# Antibody variants against zebrafish glutaredoxin-related protein 5

The target is the glutaredoxin domain of mitochondrial glutaredoxin-related protein 5 from Danio rerio.

Target sequence: QKNLEEMVKKDKVVVFMKGTPAQPMCGFSNAVVQILRMHGVDNYASYNVLDDQDVRQGIKTFSNWPTIPQVFFNGEFVGGCDILLQMHQSGDLVEELQKLGIRS

Starting antibody Fv, numbered sequentially along each chain: VH: EVQLVESGAEVKKPGSSVKVSCKASGDVFSSYYTSWVRQAPGQGLEWMGGIFPLLGIINYAQKFQGRVTITADESTSTAYMELSSLRSEDTAVYYCARLDILAAYTGEDLDDIEVWGQGTTVTVSS VL: QSALTQPASVSGSLGQSVTISCTGSSSDLEDLELLSWYQQHPGKAPNLMIYDTNRPSGVSNRFSGSKSGNTASLTISGLQAEDEADYYCSSEAFNFVWVFGGGTKLTVL

In silico complex, binder last:
Amino acid sequence: QKNLEEMVKKDKVVVFMKGTPAQPMCGFSNAVVQILRMHGVDNYASYNVLDDQDVRQGIKTFSNWPTIPQVFFNGEFVGGCDILLQMHQSGDLVEELQKLGIRS
Amino acid sequence: EVQLVESGAEVKKPGSSVKVSCKASGDVFSSYYTSWVRQAPGQGLEWMGGIFPLLGIINYAQKFQGRVTITADESTSTAYMELSSLRSEDTAVYYCARLDILAAYTGEDLDDIEVWGQGTTVTVSS
Amino acid sequence: QSALTQPASVSGSLGQSVTISCTGSSSDLEDLELLSWYQQHPGKAPNLMIYDTNRPSGVSNRFSGSKSGNTASLTISGLQAEDEADYYCSSEAFNFVWVFGGGTKLTVL
């Protein structure tokens, strides 16, 4: 019983990924980091699931999403790499970040 | 339907370089990651590197680091792979392949998840 | 040497089932979450058969993928003559860096 509910609410943006934002360990985790950077989001909580297998498996059950990375806004699951990329291309990501007060 | 069309076969001397192109025909979006994979005669598949132009991501297999350069021209929907200091062991078929990142992680339309070029034969001989 | 180990060859008779294994040799590949299987006939580009454990539409349901620990398996049931080909596993090792297994030649007897 991990404190996943607390972890996803740690920051306005929380990312569960392979590696860290400074050193992503898979391409899809790297893509999420780059998308957030392109939107000026450089400071957010992240959890390296390679450090804790219970978190890695637990977050998939918690979100009902089978892959890493996973992105949360205000404790609510947004999606993984594919969803963030889709939101980036559609412009929806700008709107969601504005709702968080991160982007004007 | 997206098709990947590679440049024609090449015959090269040892010590020279080769640059293979991979043009996407049809309606192509920047969400593609383009990989380069080679196969020497009678041998297995060997990943060389890839590029995700939208995100500025470029990766190389350690074996080819320093000899391979991968670039893209988004205005022409074309990726390039250049391999320098060619040796006879570099004789192979060189494939490009594109992964539709949006389809790959949803699992909902796997028919278009990955598209391969026809292969470019590069022969290195004196 | 590939970080993904496959048997060099397997064989089976028409109508039988055959299983091809793919074992990661490093801790970075132990989970094999995004391991894929490709079929390649002579002179052709590879065809994606299994992405992770999912089968693209258009690929026969005789093909299935499974995984346990650092080993993934491709199972082909009801073997047909056209299944005779080379089969490769592939996985992302890190940061869009991919590796291929050495390949397995399937002979249909």

All structures and outcomes here are computed rather than measured, so every statement about binding is a prediction.

## Around target G27, F28 and the basic patch

What happens with light F96->W, which enlarges a ring resting against target G27?

Prediction: The mutant is probably disfavored by the calculation, and the starting design remains the parent sequence. Tryptophan keeps the contact with target G27 and adds a hydrogen bond to its backbone, so the contacts do not explain the apparent decline.

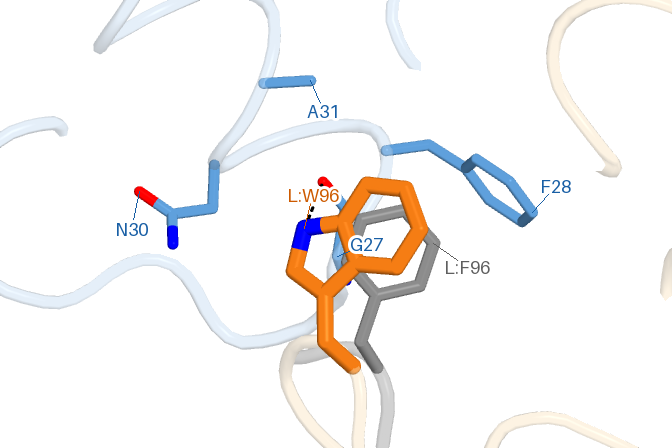
Light F96->W beside target G27, F28, N30 and A31, with the old side chain gray, the new one orange and target residues blue. Dashes in these pictures mark polar contacts in a single prediction; the text follows the consensus of the predictions, so the two can differ.

Light E33 forms salt bridges with a basic patch made of target K18, R56 and K60. How does light E33->D fare?

Prediction: The calculation disfavors it. Aspartate keeps those salt bridges, but the antibody shifts, parting heavy L55 from target I35 and heavy I57 from target Q34. The shorter acid may reach its partners at the expense of the heavy chain's fit.

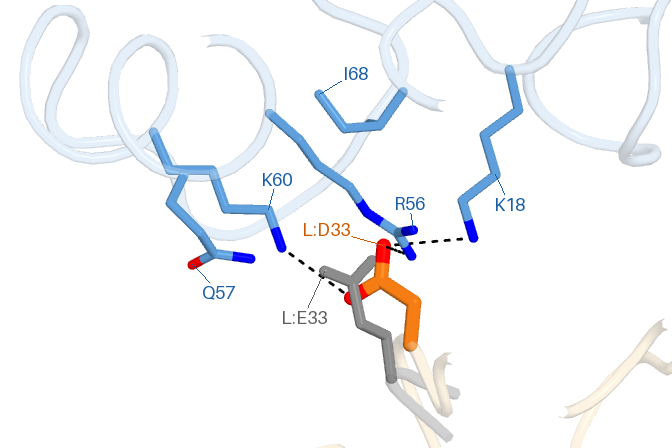
Light E33->D with target K18, R56, Q57, K60 and I68.

What does heavy Y105->H do to a position that lies against target F28 and D82?

Prediction: This substitution is probably disfavored. In an altered pose, histidine meets target N64, W65 and P66 instead, hydrogen bonding to the N64 backbone. The smaller, more polar ring may be a poorer partner for target F28.

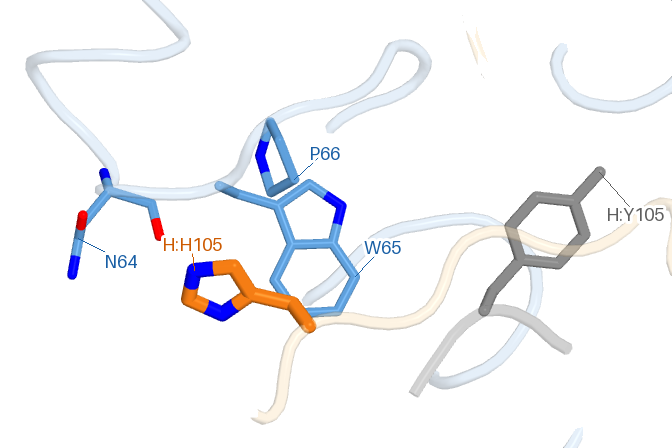
Heavy Y105->H near target N64, W65 and P66, with the old binder laid onto the new pose.

Light F96->Y adds a hydroxyl to the ring that touches target G27. What follows?

Prediction: The calculation leans against it. Tyrosine touches target F28 as well as G27, while heavy L55 and I57 lose target I35 and Q34, respectively. As with tryptophan, a larger ring carrying a polar group may suit this spot less well than phenylalanine.

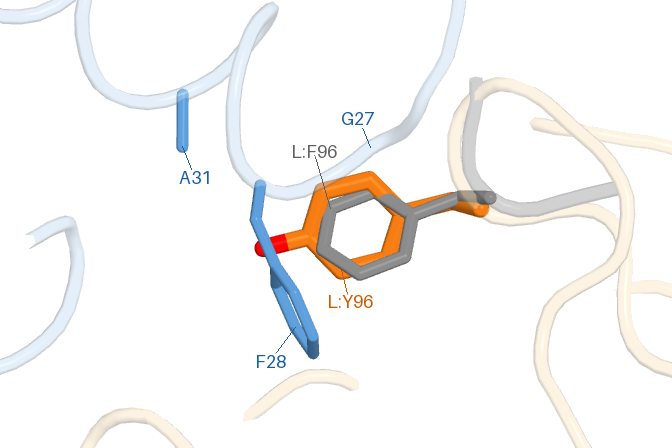
Light F96->Y beside target G27, F28 and A31.

Heavy I101 sits against target F28 and L85. What comes of removing a carbon with heavy I101->V?

Prediction: Valine is probably disfavored. It only grazes those residues, and light N95 loses its hydrogen bonds to target M25 and N30. Isoleucine's extra reach likely helps fill this hydrophobic site.

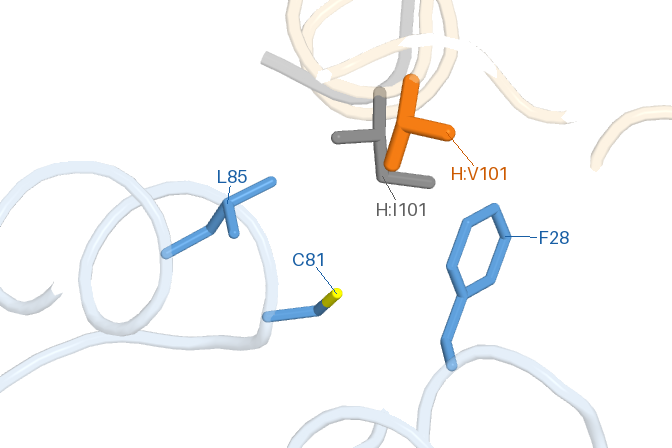
Heavy I101->V with target F28, C81 and L85.

What about light E33->A, which removes the acid paired with target K18, R56 and K60?

Prediction: The mutant is likely disfavored by the calculation. Alanine has no lasting contact with the target, and light E92 loses its hold on target C26 and G27. Together with the aspartate result, this suggests that both the charge and the length of glutamate matter.

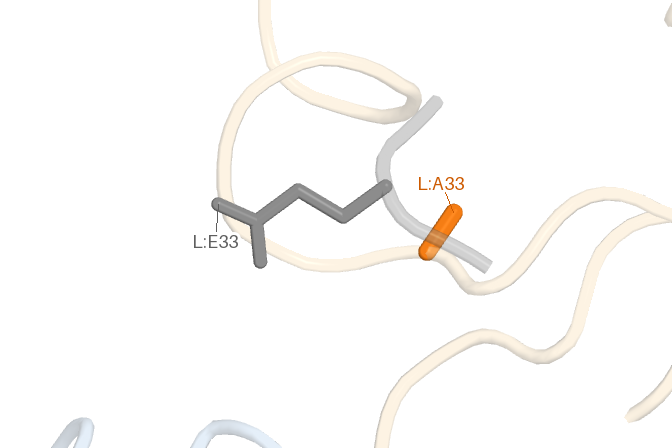
Light E33->A, with the old binder overlaid on the new pose and no target residue close enough to draw.

Light D31 makes a salt bridge with target R56. How is light D31->W judged?

Prediction: It is disfavored, though with some doubt. Tryptophan settles against target M25, and the salt bridge disappears. The new nonpolar contact may not repay the lost charge pairing.

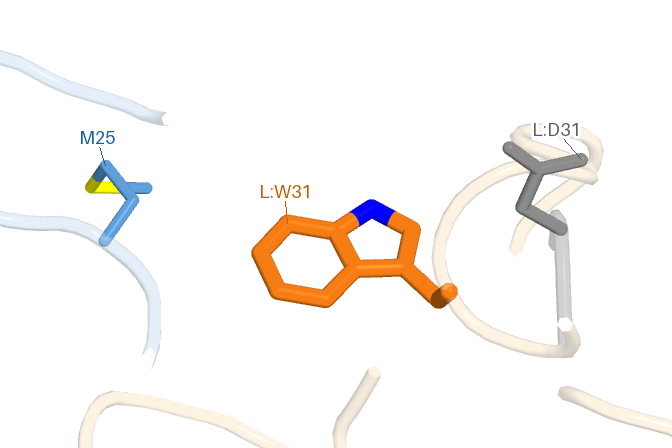
Light D31->W near target M25, with the old binder overlaid on the new pose.

## The heavy CDR3 loop and its surroundings

Heavy D109 has no stable contact with the target. What is the effect of heavy D109->N?

Prediction: The calculation favors it, and this mutant becomes the parent sequence. Asparagine makes no stable contact either, but heavy L55 now reaches target L85, and heavy Y105 hydrogen bonds to the backbone of target C81. The benefit is presumably indirect, perhaps because the loop settles differently without the charge.

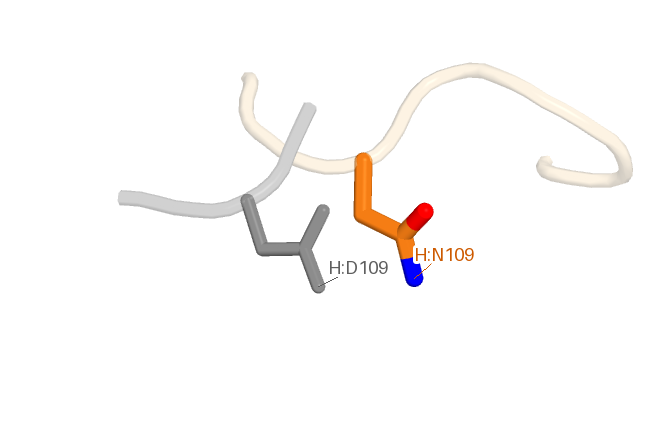
Heavy D109->N, with no target residue near enough to show.

Light L34, in CDR1, leans on target F28. What if light L34->F puts a ring there?

Prediction: The calculation is essentially indifferent, and leucine stays. Phenylalanine touches the same target residue, suggesting that either hydrophobic side chain can do the job.

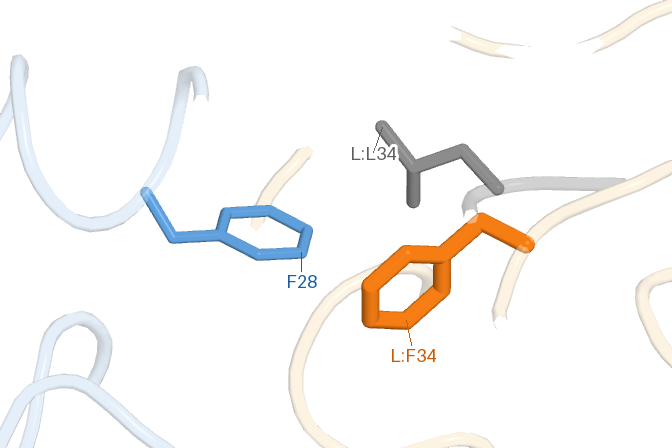
Light L34->F beside target F28.

Heavy I57 touches target Q34, and heavy L102 touches target D82 and L85. How does heavy I57->Q/L102->Y compare with the parent sequence?

Prediction: The pair is disfavored and is not kept. Glutamine only brushes target N30, while tyrosine lies against target F28, C81, D82 and L85. The antibody moves, and heavy L54 and L55 lose contacts with the target's helices. A loosened heavy CDR2 may be the cost, but this mutant cannot show which substitution is responsible.

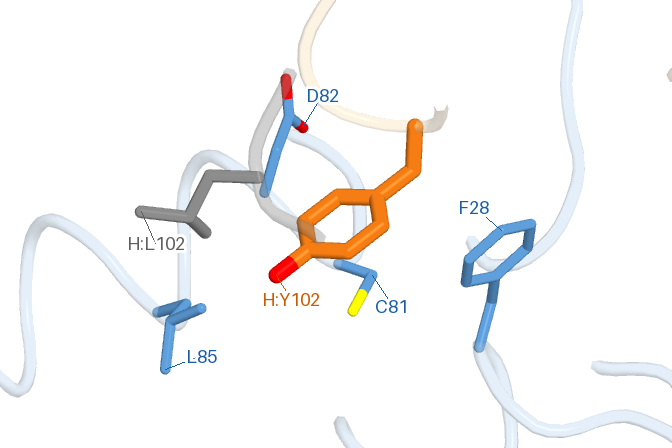
Heavy L102->Y with target F28, C81, D82 and L85, the old binder laid onto the new pose.

What results from heavy S31->T/light F96->W, where the serine hydrogen bonds to target Q89 and the phenylalanine now touches target G27 and F28?

Prediction: The calculation disfavors the combination. Threonine touches target Q89 without the hydrogen bond, while tryptophan keeps the old ring's contacts and again bonds to the target G27 backbone. Heavy L54 and L55 lose helix contacts here too. The result fits the earlier doubt about tryptophan, although threonine may contribute.

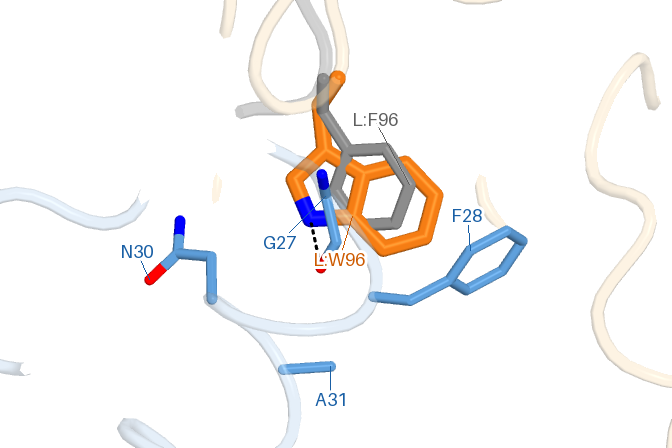
Light F96->W among target G27, F28, N30 and A31.

Heavy F29 makes no lasting target contact. Heavy Y105 now touches target F28, T67, G80, C81 and D82, with hydrogen bonds to target W65, T67 and the C81 backbone. What does heavy F29->S/Y105->L bring?

Prediction: This mutant is favored by the calculation, and both substitutions enter the parent sequence. Serine stays off the target, while leucine keeps target F28, C81 and D82 without any of tyrosine's hydrogen bonds. Light E30 takes over from light D31 in pairing with target R56. A compact nonpolar side chain may suit heavy 105, consistent with the histidine result, but neither substitution can be credited alone.

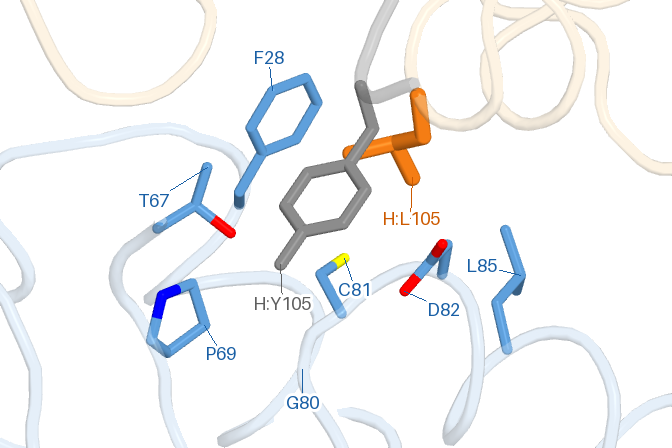
Heavy Y105->L at a target surface that includes F28, C81, D82 and L85.

Heavy L102 now rests against target D82, L85 and Q86. What does heavy L102->Y do by itself?

Prediction: Tyrosine is favored and joins the parent sequence. It lies along target L85, Q86 and Q89, hydrogen bonding to Q89 and the Q86 backbone, and heavy L54 and L55 both gain contact with target L85. A ring with a polar tip seems well matched to this partly polar helix. The earlier paired result may therefore reflect heavy I57->Q or the different parent sequence.

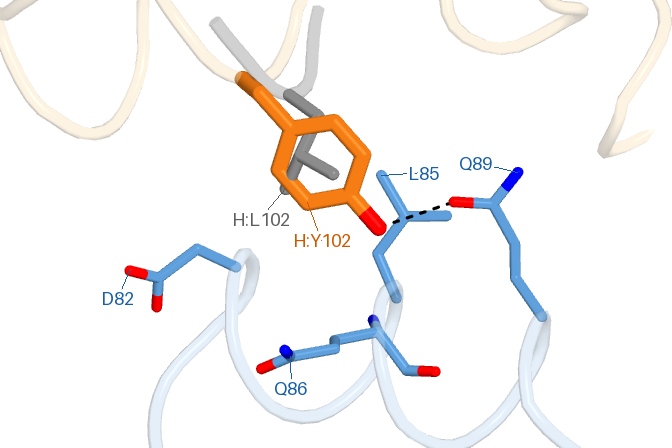
Heavy L102->Y alongside target D82, L85, Q86 and Q89.

## The light-chain rim and heavy CDR2

What happens with heavy G107->L/light F94->S, given that the glycine has no steady partner on the target and the phenylalanine covers target M25?

Prediction: The mutant is neither favored nor disfavored, and the parent sequence stands. Leucine finds no lasting contact, and serine only skims target M25. That ring contact may be dispensable, unless the substitutions offset each other.

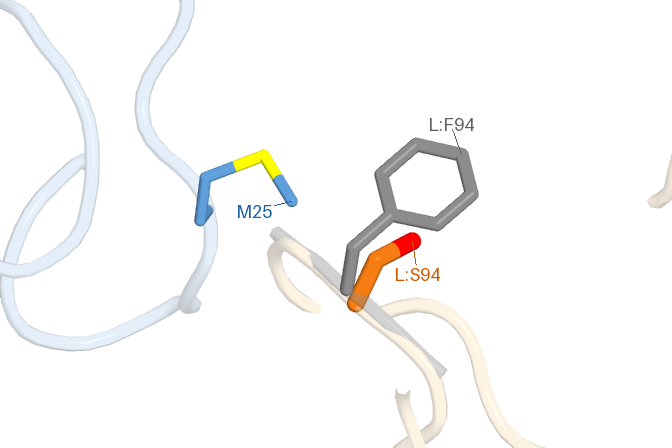
Light F94->S next to target M25.

Heavy L55 nestles among target A31, I35 and L85. How does the calculation treat heavy L55->W?

Prediction: It is strongly disfavored. Tryptophan touches target A31 and Q34 but gives up I35 and L85. The pose changes, and neighboring heavy L54 and I57 lose their contacts. The indole is probably too large for the space between these helices.

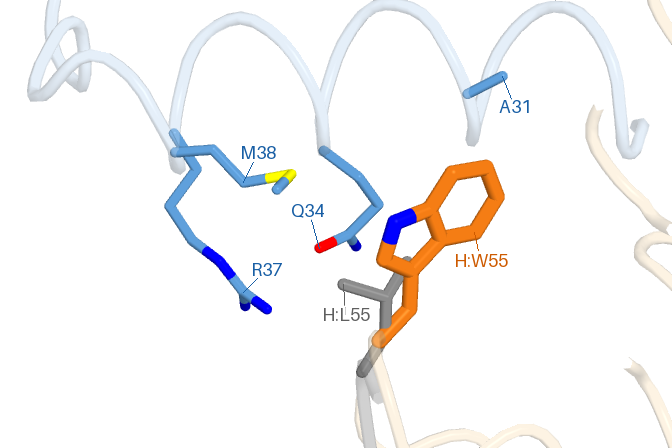
Heavy L55->W near target A31, Q34, R37 and M38, with the old binder overlaid on the new pose.

Light E30 forms a salt bridge with target R56. What if light E30->G removes the side chain?

Prediction: Little changes in the calculation, and glutamate is retained. Glycine has no stable target contact, but light D31 now touches target R56 and makes a backbone hydrogen bond to target K18. This neighbor may compensate for the loss.

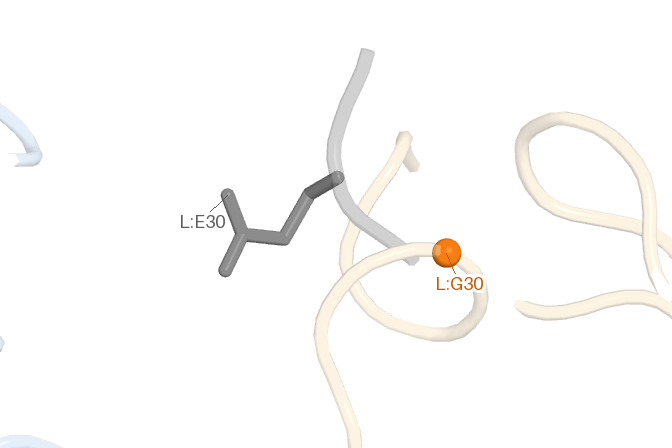
Light E30->G, with the old binder laid onto the new pose and no target residue within drawing range.

What about heavy L55->I, which keeps the size but moves the branch point of the side chain against target A31, I35 and L85?

Prediction: The calculation disfavors isoleucine. It keeps target A31 and I35 but trades L85 for M38, and heavy L54 also loses target L85. Taken with the tryptophan result, this suggests that shape matters here as well as size.

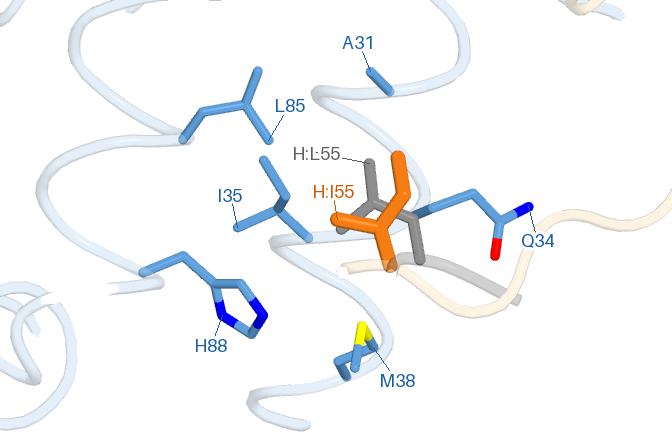
Heavy L55->I among target A31, Q34, I35, M38, L85 and H88.

Heavy L54 lies against target L85 and Q89. Where does heavy L54->W lead?

Prediction: This mutant is disfavored by a wide margin. Tryptophan keeps those contacts and adds target H88, but heavy L55 loses target I35 and L85, and heavy Y102 also loses target L85. The bulky ring likely keeps its neighbors from seating properly.

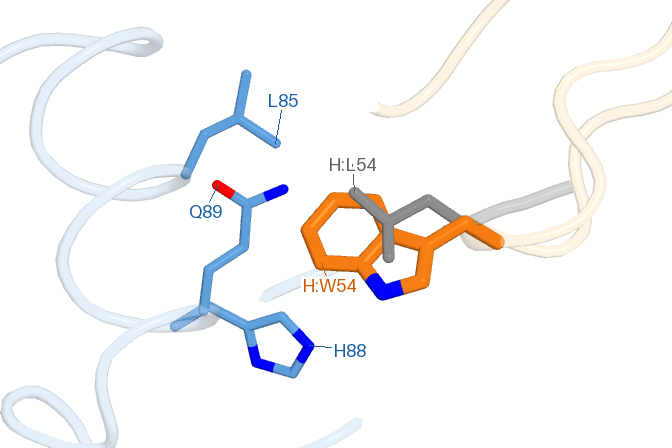
Heavy L54->W against target L85, H88 and Q89.

## The interface as a whole

The best design of the series carries heavy F29->S/L102->Y/Y105->L/D109->N and an unchanged light chain. The calculation strongly favors it over the start, and its interface is modeled with confidence.

Its sequence: VH: EVQLVESGAEVKKPGSSVKVSCKASGDVSSSYYTSWVRQAPGQGLEWMGGIFPLLGIINYAQKFQGRVTITADESTSTAYMELSSLRSEDTAVYYCARLDIYAALTGENLDDIEVWGQGTTVTVSS VL: QSALTQPASVSGSLGQSVTISCTGSSSDLEDLELLSWYQQHPGKAPNLMIYDTNRPSGVSNRFSGSKSGNTASLTISGLQAEDEADYYCSSEAFNFVWVFGGGTKLTVL

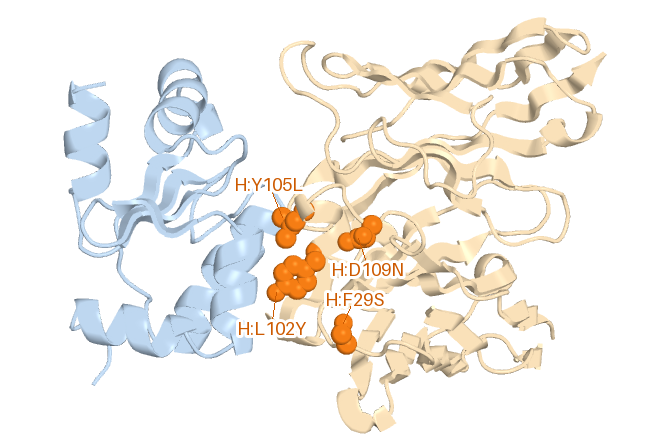
The whole final complex, with the target pale blue, the binder pale orange and side chains that differ from the start as orange spheres.

The predictions favor closely fitted hydrophobic side chains over target F28, A31, I35 and L85. That means leucine at heavy 54 and 55, and probably isoleucine at heavy 101 and phenylalanine at light 96, while light 34 accepts leucine or phenylalanine. Isoleucine at heavy 57 and leucine at heavy 105 also belong to the favored interface, although the comparisons supporting them involve paired substitutions.

Where the target turns polar, the predictions favor tyrosine at heavy 102, which covers target L85 while hydrogen bonding to target Q86 and Q89. The basic patch around target K18 and R56 appears to want acids from light CDR1, particularly glutamate at light 33, whereas light E30 can be spared. Light E92 and N95 supply modeled hydrogen bonds around target M25, G27 and N30, but no mutant tests them. Away from direct contact, asparagine is preferred to aspartate at heavy 109.

The calculation argues most strongly against tryptophan at heavy 54 or 55, and also against changing the branching at heavy 55 or shortening the acid at light 33. A new contact is a poor guide by itself, since several disfavored mutants gain one while heavy CDR2 loses part of its hold on the target's helices.